# Side-chain chemistry at the interface of a nanobody and a CdiI immunity protein

A protein surface that mixes acidic, basic and nonpolar side chains poses a chemical problem: a binder must cover the greasy patches without stranding charges away from water or a partner. Here such a site, formed by helices and loops of a CdiI immunity protein domain-containing protein from Gammaproteobacteria, was paired with a nanobody.

Target sequence: MTEMKLKYPESEVDFDVSPAYFIGGFDVYDREETLEVHLNTFDPNNEDEFKKIFEECFFNTRKIDALTVDHKVELVRVLKSALDKSDYDFNKILLDDHDECFYMPSEWNIVDPRCFFENIYSLINKRWK

Starting nanobody sequence: QVQLVESGGGLVQPGRSLRLSCAASGYSISKYNAAWYRQAPGKQRELVASILSDGTPKYADSVKGRFTISRDNGKNTVYLQMNSLKPEDTAVYYCNVNFGEYWGQGTQVTVSS

Predicted structure:
Amino acid sequence: MTEMKLKYPESEVDFDVSPAYFIGGFDVYDREETLEVHLNTFDPNNEDEFKKIFEECFFNTRKIDALTVDHKVELVRVLKSALDKSDYDFNKILLDDHDECFYMPSEWNIVDPRCFFENIYSLINKRWK
Amino acid sequence: QVQLVESGGGLVQPGRSLRLSCAASGYSISKYNAAWYRQAPGKQRELVASILSDGTPKYADSVKGRFTISRDNGKNTVYLQMNSLKPEDTAVYYCNVNFGEYWGQGTQVTVSS
Repeated sequence: MTEMKLKYPESEVDFDVSPAYFIGGFDVYDREETLEVHLNTFDPNNEDEFKKIFEECFFNTRKIDALTVDHKVELVRVLKSALDKSDYDFNKILLDDHDECFYMPSEWNIVDPRCFFENIYSLINKRWK
Repeated sequence: QVQLVESGGGLVQPGRSLRLSCAASGYSISKYNAAWYRQAPGKQRELVASILSDGTPKYADSVKGRFTISRDNGKNTVYLQMNSLKPEDTAVYYCNVNFGEYWGQGTQVTVSS
């Protein structure tokens, strides 16, 4: 039997993801009145506050509810692989991207992008263990 | 079909209290953020209070200490207790769930002598 390529849930699209997958729930494009106003009340550099909004904007979403164990294992692997590279540019994936219409909350100032993703790594390992 | 239905609005004198309810049907709100917004005539709609799925609340500065947001996931309902009402609180109050995925139709609150 040939090994099946992992696909998005109920989809033919390959599950080819990067650490950017973890921040899609913070994209405030076209949700400035609701999501952005809300997220701007939290400090992303405060671990306790970030845990709360990561729960709401990542774990408690239909997108994540649809994932299988295999998807979660792959997500952990992808993030760990990036973190193991000392020169991986986490700041680049946090930048606004006008071409893809990706915008982080306007009041967020993530002081250490690598530390931010290390915190995410800790949270997903605790939650999906 | 999903519905959010607000109730509890009305006309009250300054200094009095009202309790708003937002009952959800066709959709379980237990895992999601819920919020109350308000819009006065000629003004932009503004966030009044929000509550995370774990019960953590946040408030606009203009209502801190006077308003309390709460949720009862067993009743699939969100509440806004509004104490010490002022004329400036006059607005249509809207609830929403999941950062604006669903909105209610609104309930009028009028604070006037």

All structures and effects on binding came from computational prediction, not from laboratory measurement. A script chose the mutations, applying each set to the best design so far. Residues were numbered sequentially along each chain, not by an antibody scheme; CDR1 to CDR3 denote the nanobody's binding loops.

## 1. Asn33Arg

The predicted outcome of Asn33Arg was a large loss of binding. In CDR1, Asn33 had made a backbone hydrogen bond with target Glu56, whereas the arginine variant could not be placed reliably. Although its charge complemented the glutamate, arginine may have been too long for the space.

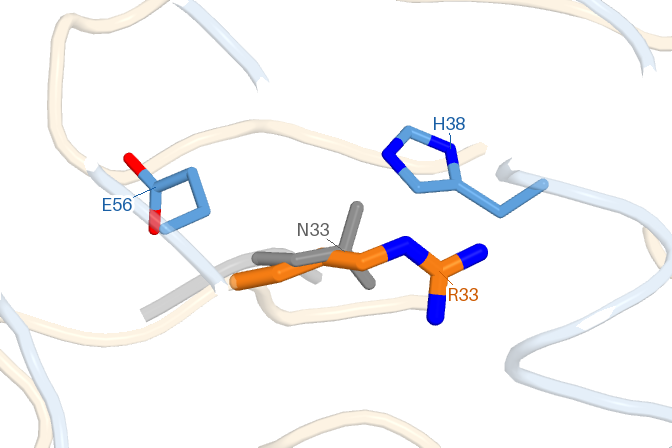
Asn33Arg near target His38 and Glu56, with the old side chain in gray, the new one in orange and target residues in blue. The close-ups each come from a single predicted structure, whose polar contacts are dashed; a bond that most other predictions lack is treated as absent in the text.

## 2. Asn33Tyr + Lys58Arg

Asn33Tyr + Lys58Arg rendered the binder less potent in the model. Tyr33 lay against target His38 and Glu56 but lacked the backbone hydrogen bond. In CDR2, Arg58, like the lysine, hydrogen-bonded to target Thr41 and touched Phe42, but it no longer packed against Thr41. Binder Ser53 also lost a hydrogen bond to target Glu56, and new CDR1 contacts apparently did not compensate. Neither mutation could be blamed individually.

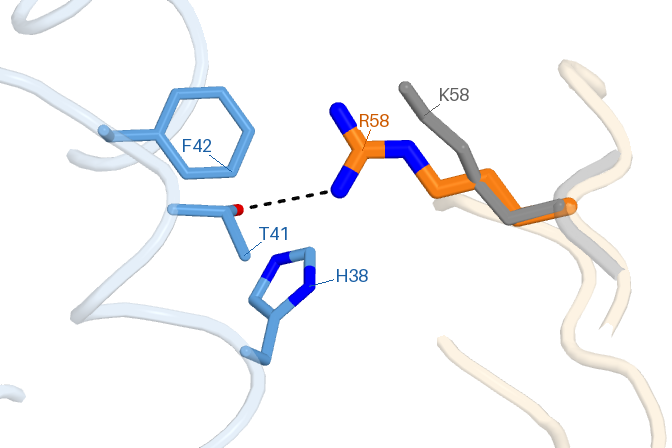
Lys58Arg near target His38, Thr41 and Phe42, with the old binder superimposed on the new pose.

## 3. Asn33Ser

The Asn33Ser form was predicted to grip the target more tightly and became the best design so far. Serine preserved the backbone hydrogen bond to target Glu56. Binder Phe99 gained packing against that glutamate and binder Lys58 a salt bridge to target Glu49, while binder Asp54 lost its bridge to target Lys52. The replacement may have let neighboring loops settle more favorably.

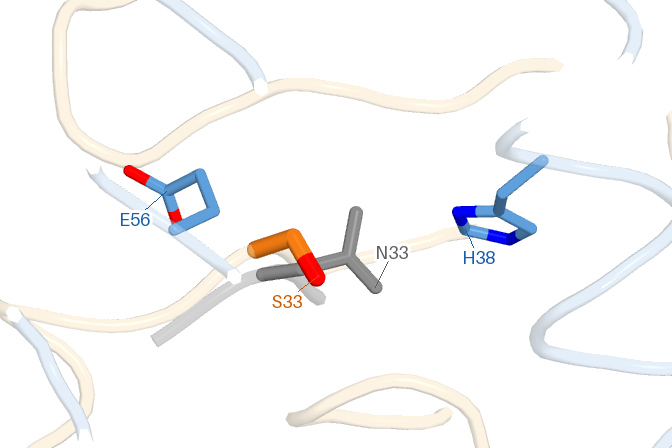
Asn33Ser beside target His38 and Glu56.

## 4. Phe99Tyr

There was reason to expect that Phe99Tyr made binding much weaker. In CDR3, Phe99 had nestled among target Leu35, His38, Glu56 and Cys57, with backbone hydrogen bonds to Arg31 and Thr34. Tyrosine added a hydrogen bond to target His38 but gave up the Arg31 and Glu56 contacts, suggesting that this pocket accommodated the extra hydroxyl poorly.

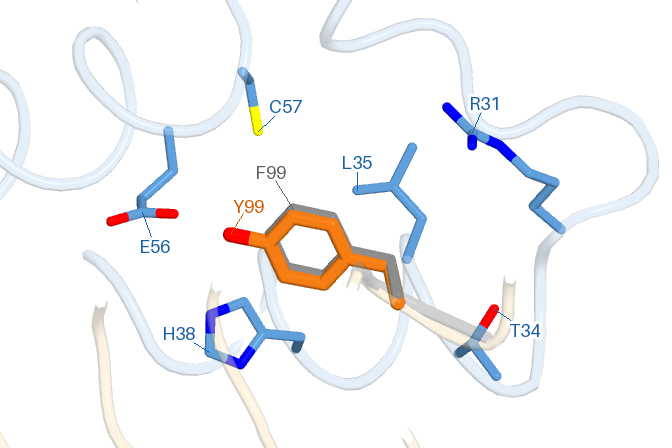
Phe99Tyr among target Arg31, Thr34, Leu35, His38, Glu56 and Cys57.

## 5. Ser33Ala + Phe99Trp

As modelled, the Ser33Ala + Phe99Trp variant was a far worse binder than the best design so far. Ala33 lacked serine's backbone hydrogen bond to target Glu56. Trp99 rested on target Thr34, Leu35 and His38 but lost Arg31, Glu56 and Cys57. The larger ring possibly fitted badly, although its effect was not separated from alanine's.

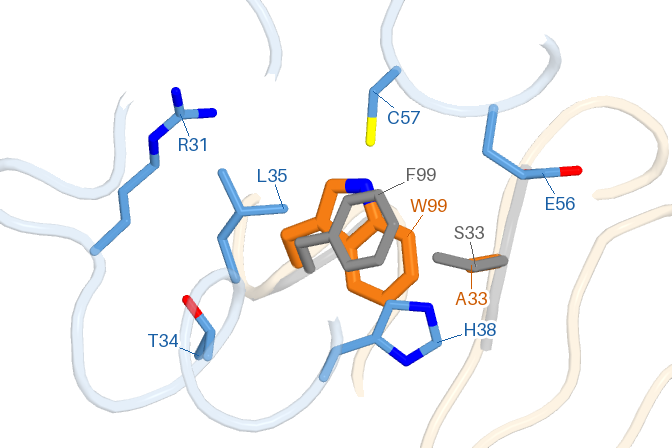
Ser33Ala + Phe99Trp with target residues including Leu35, His38, Glu56 and Cys57.

## 6. Lys58Phe

The Lys58Phe variant's predicted grip was much looser than before. Phenylalanine packed against target His38 and Phe42 but could supply neither lysine's hydrogen bond to the Thr41 backbone nor its salt bridge to Glu49. Binder Leu52 and Thr56 also lost contacts with target Lys52, so the rigid ring may have disturbed CDR2 more widely.

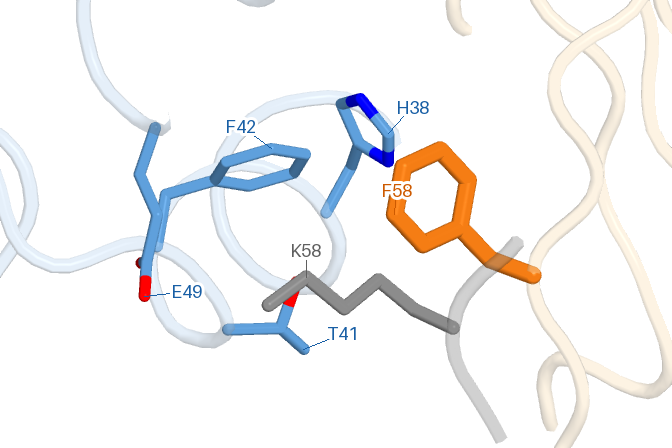
Lys58Phe near target His38, Thr41, Phe42 and Glu49.

## 7. Gly100Leu

The computed outcome of Gly100Leu was a large loss of binding. Gly100, in CDR3, had only grazed target Thr34, yet leucine left the nanobody without a dependable placement. The loop may have needed glycine's backbone freedom or lacked room for a bulky side chain.

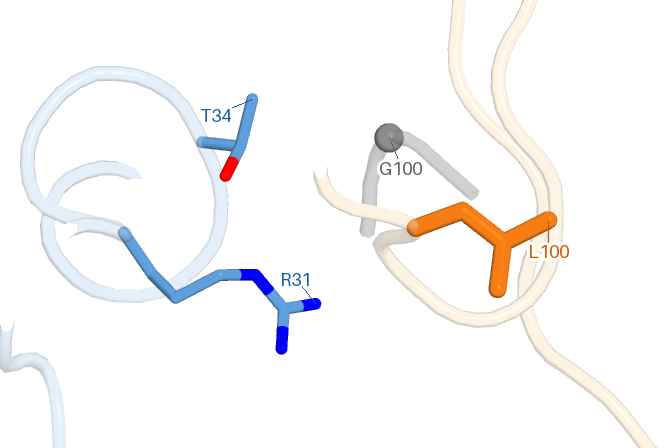
Gly100Leu beside target Arg31 and Thr34.

## 8. Lys31Tyr

Lys31Tyr was predicted to render the binder less potent. In CDR1, Lys31 had formed a salt bridge with target Asp65, along with packing and a backbone hydrogen bond to Asn60. Tyrosine merely brushed target Glu56 and Asn60, suggesting that a flexible cation suited this spot better than a neutral ring.

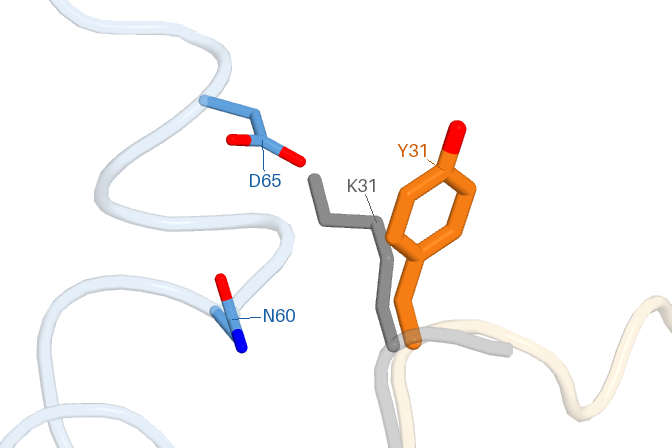
Lys31Tyr near target Asn60 and Asp65.

## 9. Ser33Pro + Leu52Thr

The Ser33Pro + Leu52Thr form gripped the target far less tightly in the model, with no convincing arrangement of the complex. Previously, Ser33 had hydrogen-bonded to target Glu56, and Leu52 in CDR2 had leaned on target Phe42, Lys52 and Glu56. Proline's lack of a backbone NH, threonine's shorter reach, or both could have been responsible.

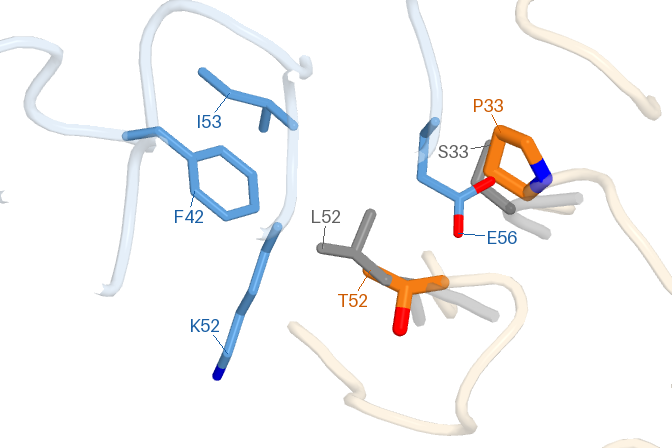
Ser33Pro + Leu52Thr with target Phe42, Lys52, Ile53 and Glu56.

## 10. Phe99Ser

Phe99Ser was expected to make binding much weaker, and no reliable binding mode emerged. A small, polar serine presumably could not fill the space that the ring had occupied among target Leu35, His38 and Cys57.

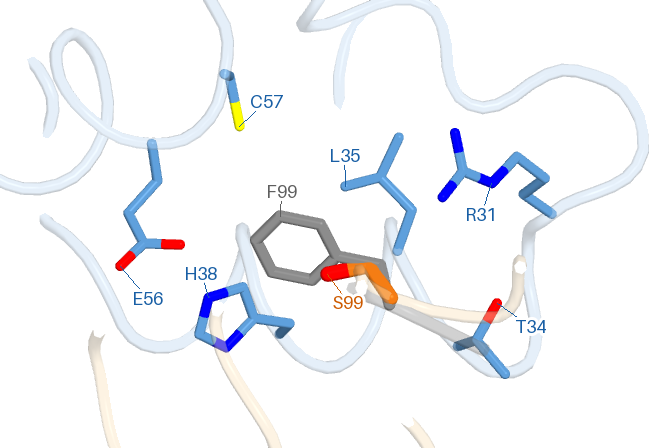
Phe99Ser with target residues including Thr34, Leu35, His38 and Cys57.

## 11. Glu101Lys

The Glu101Lys variant was predicted to be a far worse binder than the best design so far. In CDR3, Glu101 had formed a salt bridge with target Arg62. Lysine put a positive charge beside that arginine, probably turning attraction into repulsion.

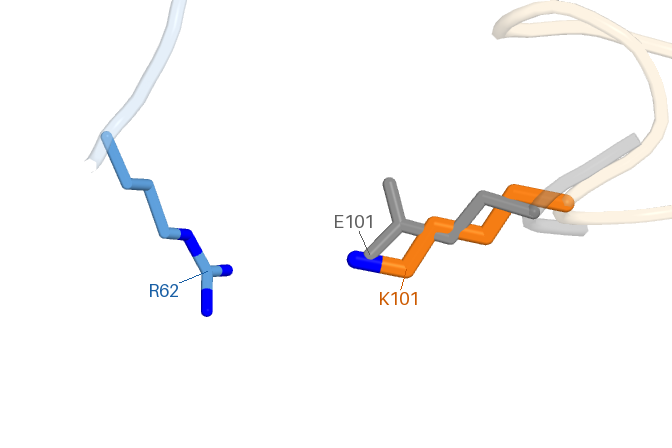
Glu101Lys beside target Arg62.

## 12. Leu52Thr

The Leu52Thr variant's modelled grip was much looser than before. Threonine still touched target Phe42 and Glu56 but no longer Lys52, and binder Ser33, Ser53 and Asn98 lost hydrogen bonds to the target. The mutation was therefore harmful even without proline at 33, perhaps because leucine's longer nonpolar side chain steadied the surrounding contacts.

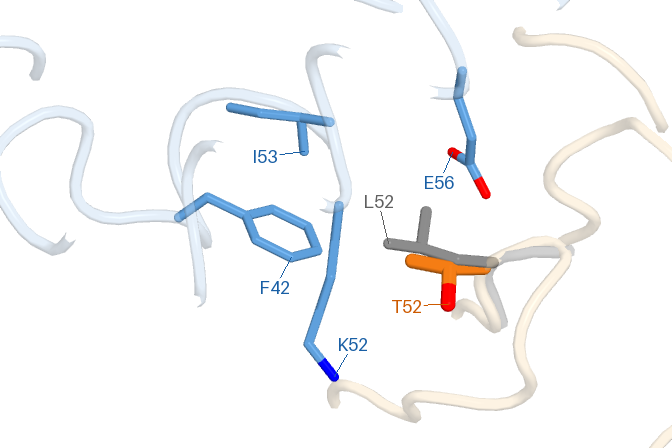
Leu52Thr near target Phe42, Lys52, Ile53 and Glu56.

## 13. Thr56Tyr

The predicted outcome of Thr56Tyr was a gain in binding, and it was carried forward alongside Ser33. In CDR2, Thr56 had packed against and hydrogen-bonded to target Lys52. Tyrosine spanned target Phe42 and Lys52 and hydrogen-bonded to Glu49, while binder Asp54 regained its salt bridge. This wider reach apparently outweighed the loss of binder Asn98's backbone hydrogen bond to target Arg31.

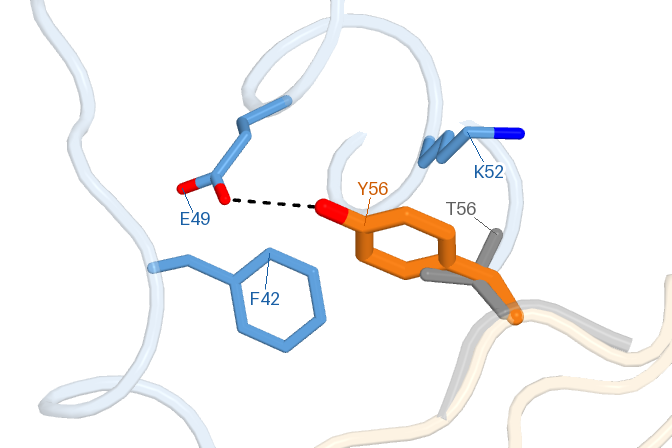
Thr56Tyr near target Phe42, Glu49 and Lys52.

## 14. Asn98Asp

Asn98Asp rendered the binder less potent in the prediction. This CDR3 residue had only glancing contact with the target in either form, but binder Glu101 lost its salt bridge to target Arg62. The added negative charge may have displaced the nearby glutamate.

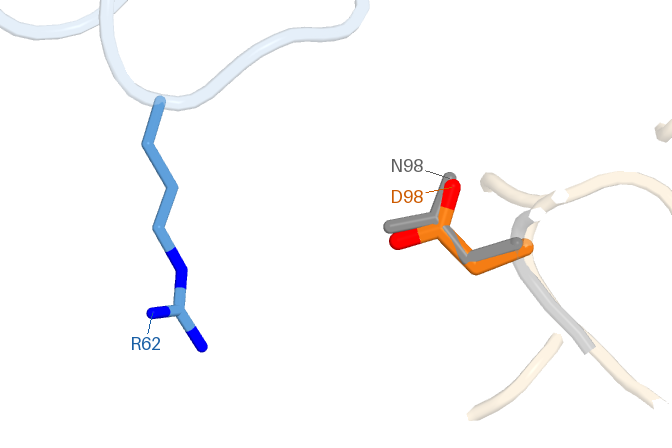
Asn98Asp near target Arg62.

## 15. Tyr56Glu + Gly100Tyr

The Tyr56Glu + Gly100Tyr form was computed to grip far less tightly and could not be positioned with confidence. It removed the ring lying on target Phe42 and Lys52 and added bulk near target Thr34. The resemblance to Gly100Leu cast suspicion on replacing the glycine, without isolating that change.

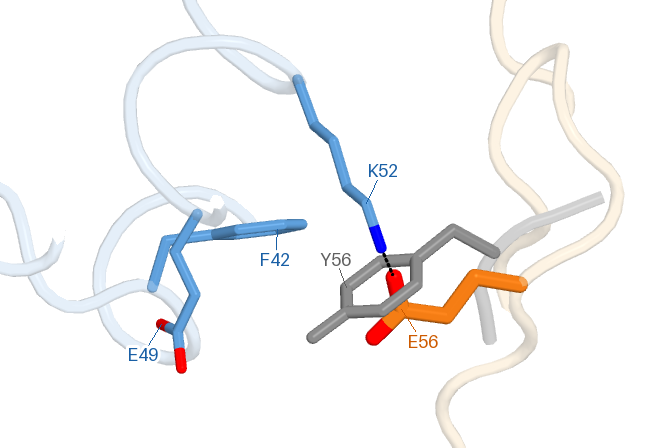
Tyr56Glu with target Phe42, Glu49 and Lys52.

## 16. Ser33Ile + Tyr56Glu

There was reason to expect that Ser33Ile + Tyr56Glu made binding stronger, and both mutations were kept. Ile33 retained the backbone hydrogen bond to target Glu56 and added packing against target His38, which gained binder Leu47 as a partner and lost binder Ser50. Binder Glu56 gave up tyrosine's contacts with target Phe42 and Glu49 but took over the salt bridge to target Lys52 from binder Asp54.

Either mutation could have driven the gain. Glutamate's acceptability here further suggested that Gly100Tyr had harmed the preceding variant.

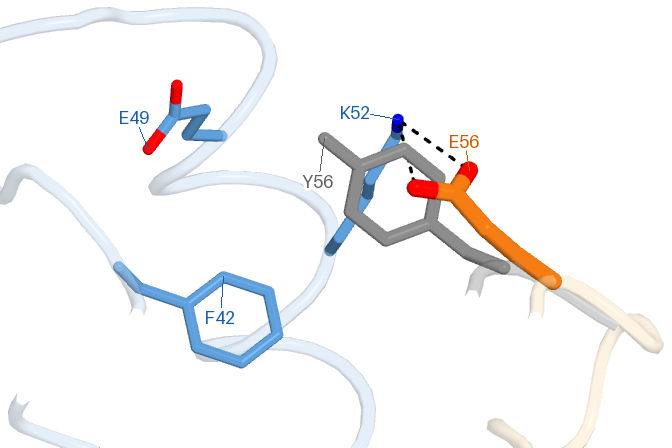
Tyr56Glu beside target Phe42, Glu49 and Lys52.

## 17. Phe99Glu + Glu101Pro

As computed, the Phe99Glu + Glu101Pro variant was a far worse binder than the best design so far and had no trustworthy placement. A charge replaced the ring that had packed against target Leu35, Ile53 and their neighbors, while proline removed the partner of target Arg62. Either change might have sufficed.

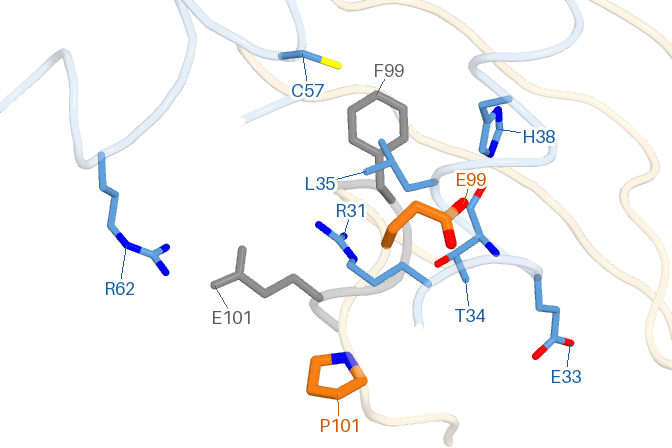
Phe99Glu + Glu101Pro superimposed on the earlier design's pose, with target residues including Leu35, His38, Cys57 and Arg62.

## 18. Tyr32Phe + Asn98Asp

The Tyr32Phe + Asn98Asp variant's predicted grip was looser than before. In CDR1, Phe32 skimmed target Glu56 and Asn60, as tyrosine had, but no longer Arg62. Binder Asp98 lost asparagine's faint contact with target Arg31. These marginal changes did not explain the result, although Asn98Asp alone had also been unfavorable.

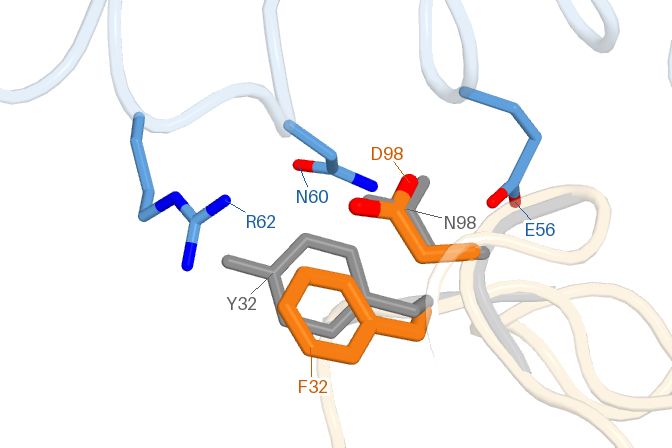
Tyr32Phe + Asn98Asp near target Glu56, Asn60 and Arg62.

## The final design and the target's preferences

Variant 16 was the best overall. It differed from the starting nanobody by Asn33Ile + Thr56Glu and was predicted to bind far better, with a confidently modelled interface.

Final sequence: QVQLVESGGGLVQPGRSLRLSCAASGYSISKYIAAWYRQAPGKQRELVASILSDGEPKYADSVKGRFTISRDNGKNTVYLQMNSLKPEDTAVYYCNVNFGEYWGQGTQVTVSS

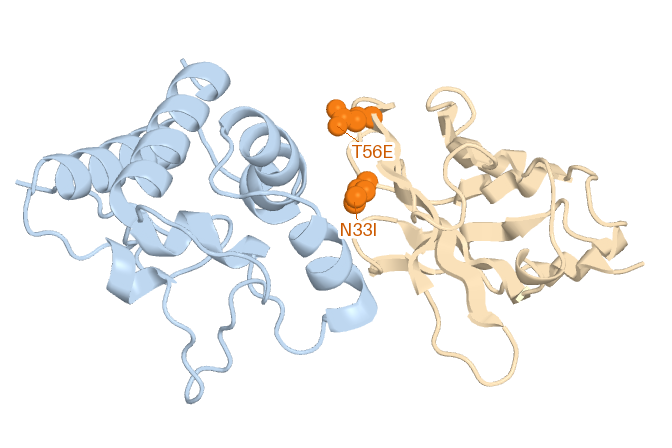
The final complex, with the target in pale blue, the binder in pale orange and side chains differing from the start as orange spheres.

The predictions favored a nonpolar core, with binder Phe99 against target Leu35, His38, Ile53 and Cys57, and binder Leu52 against target Phe42, Lys52 and Glu56. Around it they favored complementary charges: binder Lys31 with target Asp65, and binder Glu101 with target Arg62. Lysine remained preferred at binder position 58, beside target Thr41 and Phe42. Framework residues Tyr37, Arg45, Leu47 and Trp103 also touched the target but were never varied.

Gains came at binder positions 33 and 56, where the best combination was an isoleucine that covered target His38 while keeping its backbone hydrogen bond, and a glutamate paired with target Lys52. The predictions argued against replacing binder Phe99, shortening Leu52, reversing the charge at 101, and introducing arginine at 33, aromatic rings at 31 or 58, aspartate at 98 or bulk at Gly100.